# Substitutions in a minibinder against ribosomal protein uS8

The target was small ribosomal subunit protein uS8 from the Patescibacteria group.

Target sequence: MHSSPILDFLVRIKNAYAVGKKTIKSPSSKTRESIAKLMVKHSYLDNFSVEGKTKKIITLKLSYNDKEPSFTNLKIFSKPGRRIYSPVSSLPWGKTKNSLIIVSTSTGIISHKEAKKQNVGGEIIAEIW

Starting binder sequence: DIKEIEKIVERLMKAVADAQDDLSEEMAKSGDDDSDYEYEISSSLNDAISFLLKIRKILREAQ

Predicted complex (target, then binder):
């Protein structure tokens, strides 16, 4: 059993920004598509597309502002063997006002701010900023 | 020359990142479900870029 594919996906995106890639390709999954959708909503990706029939590829278009990466920092909360679950009252506020904390909830993969609005807790996956 | 070493490191990082894209395409073509070696290669390429980024940071600070 390997480490978390989702954490590898996030590290992949962070590294791609640091290298200056415009797009990257990754094996797709429903969870990766949900994270990509959330990142587009928060302007951490320009867009994404999914191709393929049985095994799908997700292509991410990275978002730069005047050659600046949209984010440079990644903090991993949940790891294999150490999952961090939080009720809504204990959800962190983030490192900055623009931080995106990715929370896996019963309603889907959403931001910490959206989880607070929906009054749901969940597994805290990672923070990017 | 430190600048030339930095350029080499950046070319290596780009090549590894491009290889990650190629690996993703190979994983999509495979009729074999969840090959462990392909996932290990993918994870190792992430580690390789992370180490090269650390080296680039040191080289930039030395200039």
């Amino acid at each position: 059993m390997h480490s978390s594919p989702i954490l590898d996906f996030l590290v992949r995106i962070k590294n791609a920004y640091a290298v200056g890639k415009k797009t990257i390709k990754s094996p797709s999954s429903k969870t990766r598509e949900s994270i990509a959708k959330l990142m587009v909503k928060h302007s951490y990706l320009d867009n994404f597309s999914v191709e393929g029939k049985t095994k799908k590829i997700i292509t991410l278009k990275l978002s730069y502002n005047d050659k600046e990466p949209s984010f440079t920092n990644l903090k991993i909360f949940s790891k294999p063997g150490r999952r961090i679950y939080s009720p809504v009252s204990s959800l962190p506020w983030g490192k900055t006002k623009n931080s995106l904390i990715i929370v896996s909830t019963s309603t889907g993969i959403i931001s910490h701010k959206e989880a607070k609005k929906q009054n749901v807790g969940g597994e805290i996956i990672a923070e990017i900023w | 020359d430190i600048k030339e070493i930095e350029k080499i490191v950046e070319r290596l990082m780009k090549a590894v990142a491009d290889a990650q894209d190629d690996l993703s395409e190979e994983m999509a073509k495979s009729g074999d479900d969840d090959s462990d070696y392909e996932y290990e290669i993918s994870s190792s390429l992430n580690d390789a870029i992370s180490f090269l980024l650390k080296i680039r940071k040191i080289l930039r600070e030395a200039q």

Nothing was measured in a laboratory; every structure and outcome below was a computed prediction.

## Candidate 1

With p.Asp21Glu + p.Asp36Glu + p.Glu40Pro applied, predicted binding fell sharply. In the binder's first helix, Asp21 had formed salt bridges with target Arg12 and Lys21 and a hydrogen bond to the backbone of target Lys25. Of these bonds, the longer glutamate kept only the Lys21 bridge. Binder positions 36 and 40 made no lasting contact, although proline may have distorted the second helix.

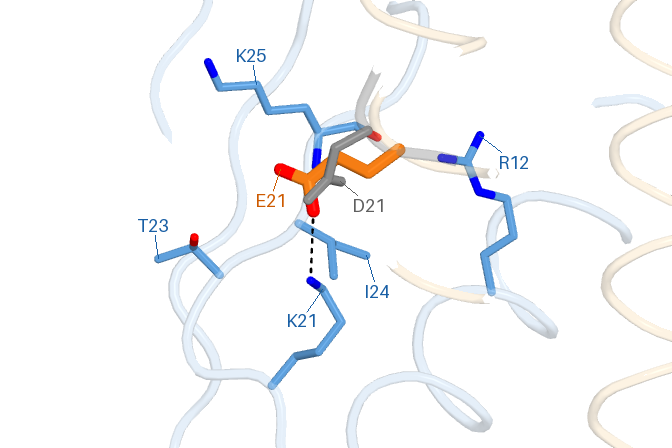
p.Asp21Glu beside target Arg12, Lys21 and Lys25, with the old side chain gray, the new one orange and target residues blue. The close-ups each come from a single predicted structure, whose polar contacts are dashed; the text follows the consensus of the predictions, so the two can differ.

## Candidate 2

The prediction for p.Gln20Phe + p.Ser24Arg + p.Tyr39Leu was a large affinity loss, and the binder could not be docked reliably. Its Gln20 had rested against target Arg12, Ser24 had hydrogen-bonded to the target's Lys25 backbone, and Tyr39 had bonded to target Ser3, Ser4 and Asp8. Bulky Phe20 and Arg24 might have crowded the interface, with Arg24 also bringing positive charge to a basic surface.

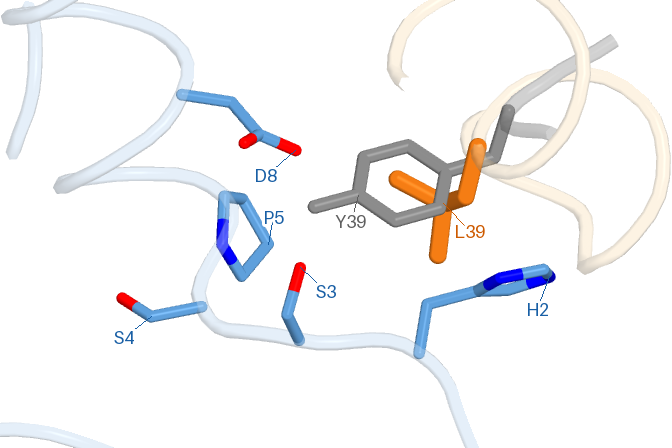
p.Tyr39Leu, laid onto the parent's pose, near target Ser3, Ser4, Pro5 and Asp8.

## Candidate 3

In the model, p.Ser30Tyr + p.Glu40Leu + p.Ile49His appeared detrimental to binding. Binder Tyr30 lost serine's faint contact with target Lys55, and position 40 remained off the interface. In the second helix, His49 lay against target Asn15 as isoleucine had. A polar ring may have suited that spot less well, but the contacts offered no clear explanation.

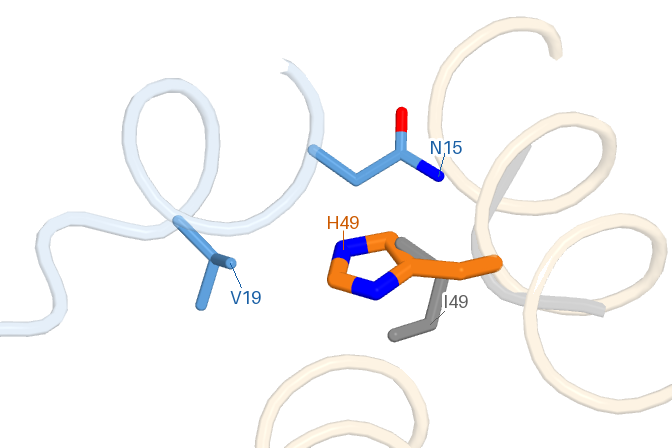
p.Ile49His next to target Asn15 and Val19.

## Candidate 4

With p.Gln20Glu + p.Glu25His + p.Asp34Ala applied, expected binding was greatly reduced, and no dependable binding arrangement emerged. Binder Gln20 had touched target Arg12, Glu25 had paired with target Lys25, and loop residue Asp34 had grazed target Lys55. Removing two carboxylates near lysines plausibly cost more than the new one at position 20 could repay.

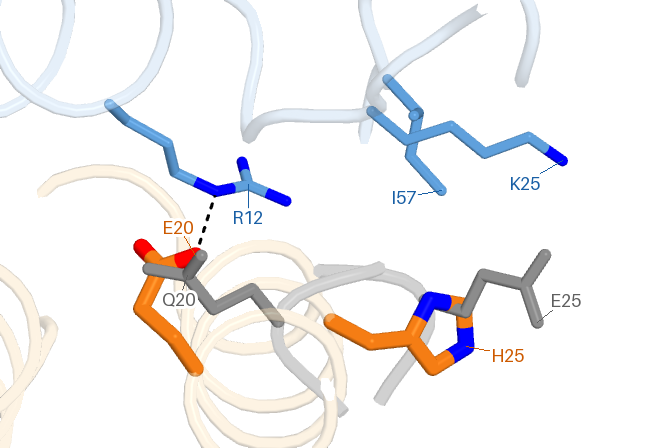
p.Gln20Glu + p.Glu25His with target Arg12, Lys25 and Ile57.

## Candidate 5

For p.Asp32Glu + p.Ile55Val, the model indicated an affinity gain. Binder loop residue 32 kept its hydrogen bond to target Lys55, made through the backbone and so available to either side chain. Position 55 in the second helix had no stable contact before or after, and binder Tyr39 lost its bond to the target's Ser3 backbone. The contacts did not account for the gain. This candidate became the parent sequence.

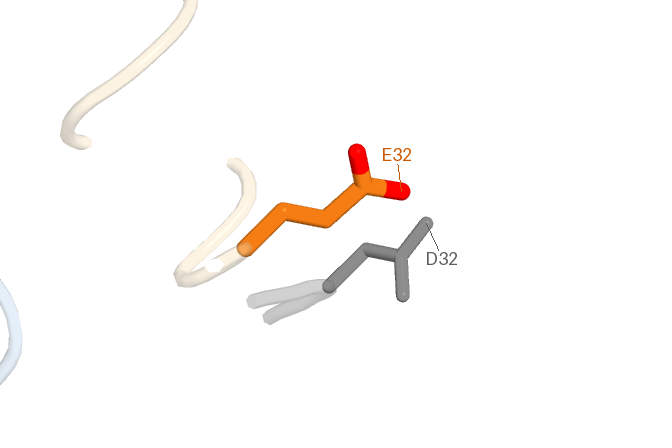
p.Asp32Glu, with no target residue close enough to be drawn.

## Candidate 6

The pair p.Asp34Glu + p.Asn46Trp appeared highly detrimental to predicted binding, leaving the binder's placement uncertain. In the parent sequence, Asp34 formed a salt bridge with target Lys55. Asn46, in the second helix, sat against target Val11 and Arg12, hydrogen-bonding to the target's Asp8 backbone and, through its own backbone, to Asn15. Tryptophan was probably too large for this snug site, though Glu34 could have contributed.

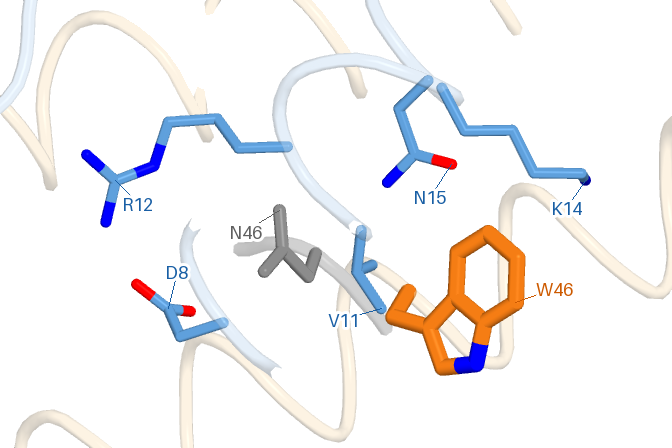
p.Asn46Trp among target Asp8, Val11, Arg12 and Asn15.

## Candidate 7

With p.Asp18Gln + p.Asn46Lys applied, modelled binding was much weaker. Binder Gln18 only brushed target Lys21, where aspartate had formed a salt bridge. Lys46 gained a bridge to target Asp8 but gave up both of asparagine's hydrogen bonds, and binder Ser24 lost its bond to target Arg12. The new ion pair was apparently a poor exchange for this network.

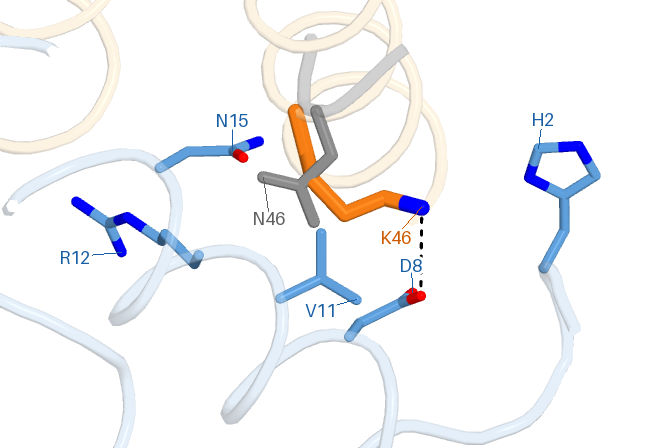
p.Asn46Lys near target Asp8, Val11, Arg12 and Asn15.

## Candidate 8

The forecast for p.Met13Phe + p.Asp21Asn + p.Glu38Met was a steep affinity loss, with no trustworthy model of the complex. Binder Met13 had leaned on target Val19, while Glu38 had made no persistent contact. Asparagine preserved the size of Asp21 but removed the charge that paired with target Arg12 and Lys21. That was a likely cause, although the bulkier Phe13 could not be excluded.

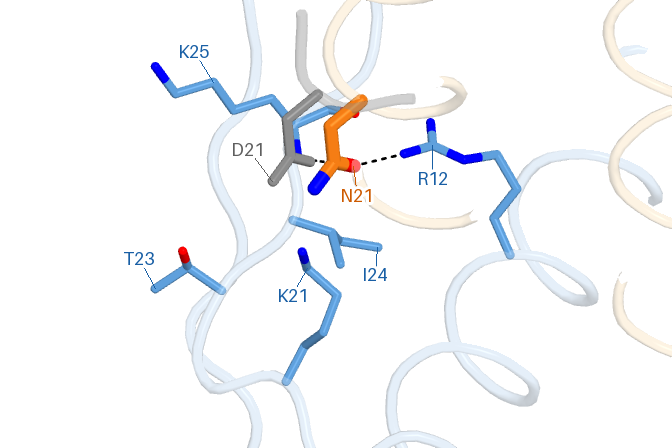
p.Asp21Asn beside target Arg12, Lys21 and Lys25.

## Candidate 9

In the prediction, p.Ala28Val + p.Tyr39Leu appeared beneficial to binding. Late in the binder's first helix, Ala28 had scarcely reached target Lys55 and Ile57. Valine nestled against both, plus Pro27 and Lys56, presumably filling a gap with nonpolar surface. Binder Tyr39 by then touched only target Pro5, whereas leucine also met Ser4 and Asp8. Binder residues 42, 43 and 46 gained hydrogen bonds to that aspartate.

Both substitutions entered the parent sequence. Leu39 had also been in candidate 2, suggesting that its companions caused that loss.

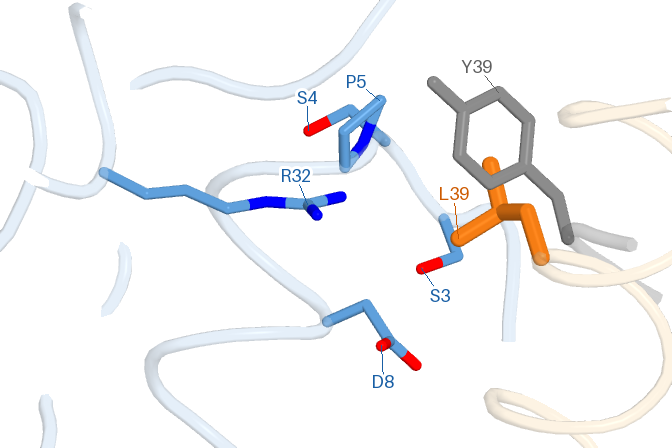
p.Tyr39Leu near target Ser4, Pro5 and Asp8.

## Candidate 10

With p.Val28Phe + p.Glu32Lys + p.Ile49Tyr applied, computed binding dropped steeply. Binder Phe28 left target Pro27 and extended toward Glu51 and Gly52, while binder Glu25 lost its packing against target Lys25 and Ile57. Lys32 kept the backbone bond to target Lys55 but placed like charges nearby. Tyr49 added a hydrogen bond to the target's Asn15 backbone and a contact with Val19. The larger rings may have reached new partners by displacing a better fit.

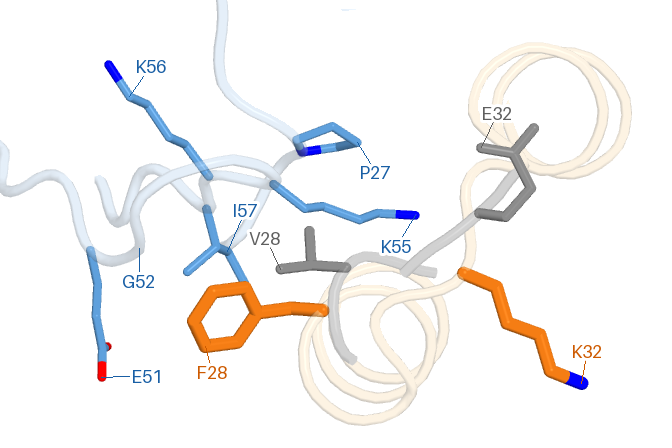
p.Val28Phe + p.Glu32Lys with target Pro27, Glu51, Gly52, Lys55 and Ile57.

## Candidate 11

For p.Met13Leu + p.Ser42Asn + p.Ser50Ile, the prediction was an affinity gain. Binder Leu13 retained methionine's contact with target Val19. Asn42 lost serine's hydrogen bond to target Asp8, and binder residues 39 and 43 also lost contact with that aspartate. Ile50 lightly touched target Val11 and Asn15, where serine had grazed only Asn15. These changes left the gain unexplained. All three substitutions were carried forward.

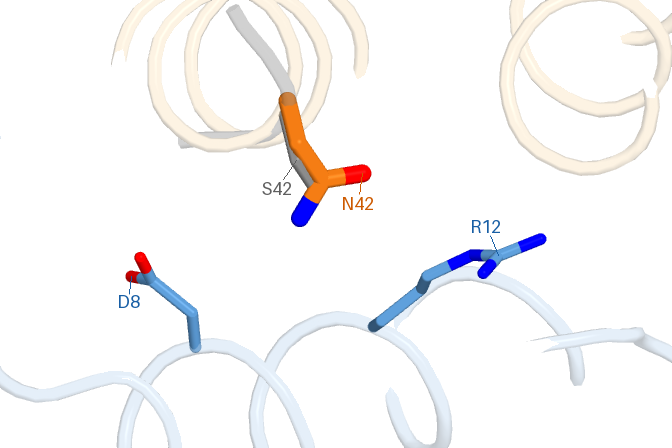
p.Ser42Asn next to target Asp8 and Arg12.

## Candidate 12

The set p.Asp18Asn + p.Lys29Ser + p.Glu32Ile appeared inconsequential for predicted binding. Binder Asn18 replaced the salt bridge to target Lys21 with a hydrogen bond, suggesting that charge was dispensable here. Position 29 stayed off the interface, and Ile32 lost the backbone bond to target Lys55. New contacts elsewhere, including a backbone bond from binder Gln20 to target Arg12, may have compensated. The parent sequence was retained.

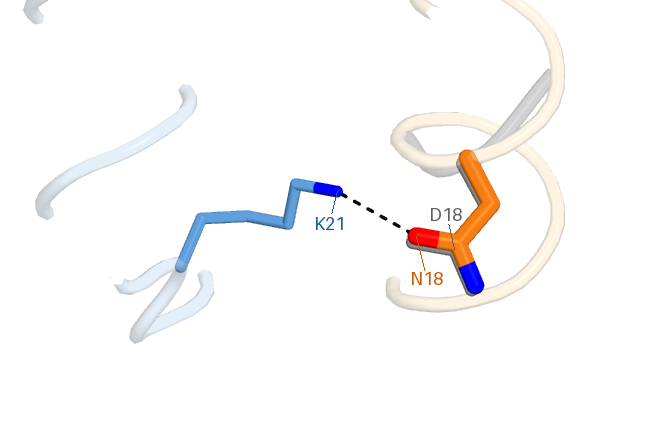
p.Asp18Asn beside target Lys21.

## Candidate 13

With p.Glu10Asn + p.Leu13Ala + p.Met27Phe applied, predicted binding was enhanced. Binder position 10 remained out of contact. Ala13 largely withdrew from target Val19, which binder Lys14 now touched. Phe27 lost methionine's contacts with target Pro27 and Lys55, while binder loop residue Asp33 moved against Pro27. The interface had rearranged, but no contact clearly explained the improvement. This candidate became the parent sequence.

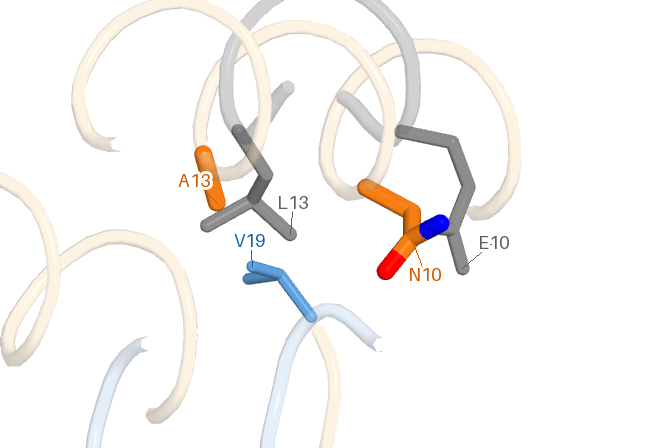
p.Leu13Ala + p.Glu10Asn with target Val19.

## Candidate 14

The model's verdict on p.Val28Tyr + p.Leu39Arg + p.Arg56Tyr was an affinity loss. Like phenylalanine before it, binder Tyr28 left target Pro27 and reached Gly52, again suggesting that a ring was too big. Arg39 still touched target Pro5, but Tyr56 lost arginine's hydrogen bond to the target's Ala18 backbone. The parent sequence's salt bridge from Asp34 to target Arg32 also disappeared.

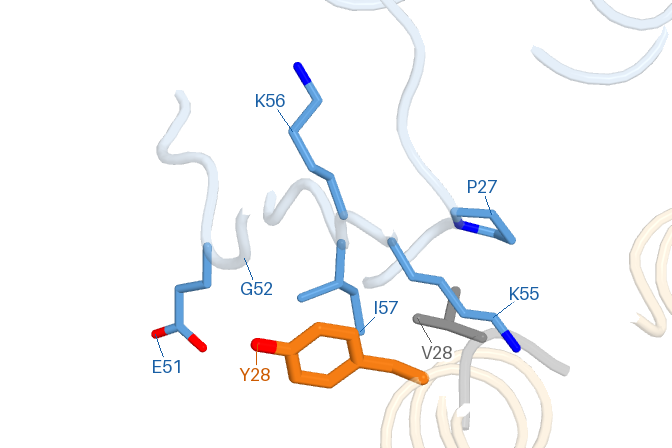
p.Val28Tyr among target Pro27, Gly52, Lys55 and Ile57.

## Candidate 15

In the model, p.Asp21Gln + p.Glu25Asp appeared severely detrimental to binding. Binder Gln21 kept the hydrogen bond to the target's Lys25 backbone but lost the salt bridges to Arg12 and Lys21. Asp25, seemingly too short, lost glutamate's bridge to target Lys25. Binder Ser24 also released that lysine's backbone. Both the charge and the reach of these acidic side chains seemed to matter.

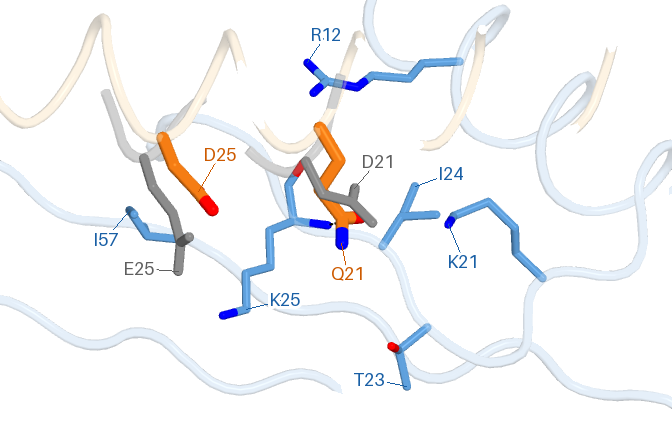
p.Asp21Gln + p.Glu25Asp with target Arg12, Lys21, Lys25 and Ile57.

## Candidate 16

With p.Val28Ile + p.Asp34Asn applied, predicted binding was essentially maintained. Unlike the aromatic residues, binder Ile28 preserved valine's contacts with target Pro27, Lys55 and Ile57, and it added Lys56. Asn34 gave up the salt bridge to target Arg32, perhaps offset by restored backbone bonds from binder residues 27 and 32 to target Lys55. The parent sequence stayed unchanged.

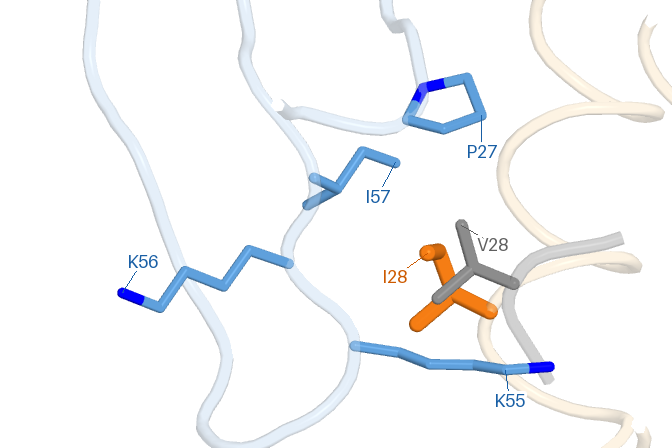
p.Val28Ile against target Pro27, Lys55, Lys56 and Ile57.

## Candidate 17

For p.Glu25Gln + p.Leu39His + p.Leu53Trp, the prediction was a large affinity loss. Neutral binder Gln25 touched target Lys25 without a salt bridge, and His39 stayed against target Pro5. Trp53 kept leucine's contact with target Ala18 and added Val19 and a hydrogen bond to Asn15. However, binder Asn46 and Arg56 lost their bonds to target Asn15 and Ala18, suggesting that the indole shifted the second helix. Binder Asp34 also lost its bridge to target Arg32.

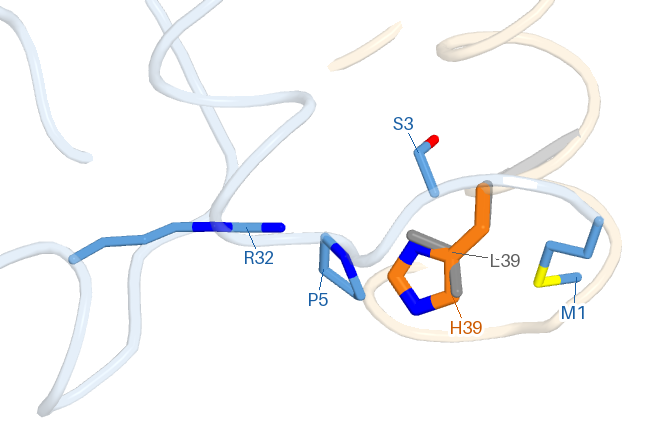
p.Leu39His near target Ser3, Pro5 and Arg32.

## What the predictions favored

Candidate 13 was the best design, with a confidently modelled interface and predicted binding far better than that of the starting sequence.

Final binder sequence: DIKEIEKIVNRLAKAVADAQDDLSEEFVKSGEDDSDYELEINSSLNDAIIFLLKVRKILREAQ

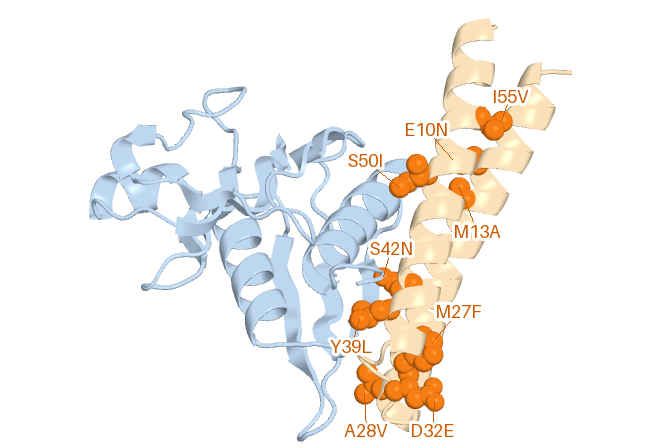
The final complex, with the target pale blue, the binder pale orange and side chains that differ from the start as orange spheres.

Because substitutions always came in groups, individual preferences remained inferences. On the binder's first helix, the predictions favored Asp21 between target Arg12 and Lys21, Glu25 facing target Lys25, and a small Ser24 bonded to that lysine's backbone. Position 28 suited a branched aliphatic residue, valine or isoleucine, against target Pro27, Lys55 and Ile57. The charges at binder positions 18 and 34 seemed more negotiable.

On the second helix, the predictions favored a compact, polar Asn46 beside target Asp8, Val11 and Asn15. Around it, aliphatic Leu39, Ile49 and Leu53 lay against target Pro5, Asn15 and Ala18 respectively, and Arg56 bonded to the target's Ala18 backbone.

The changes to avoid were those that altered the charge or length of binder Asp21 or Glu25, put long or bulky residues at positions 24 or 46, or placed aromatic rings at 28, 49 or 53. Each accompanied weaker predicted binding, even when it created new contacts.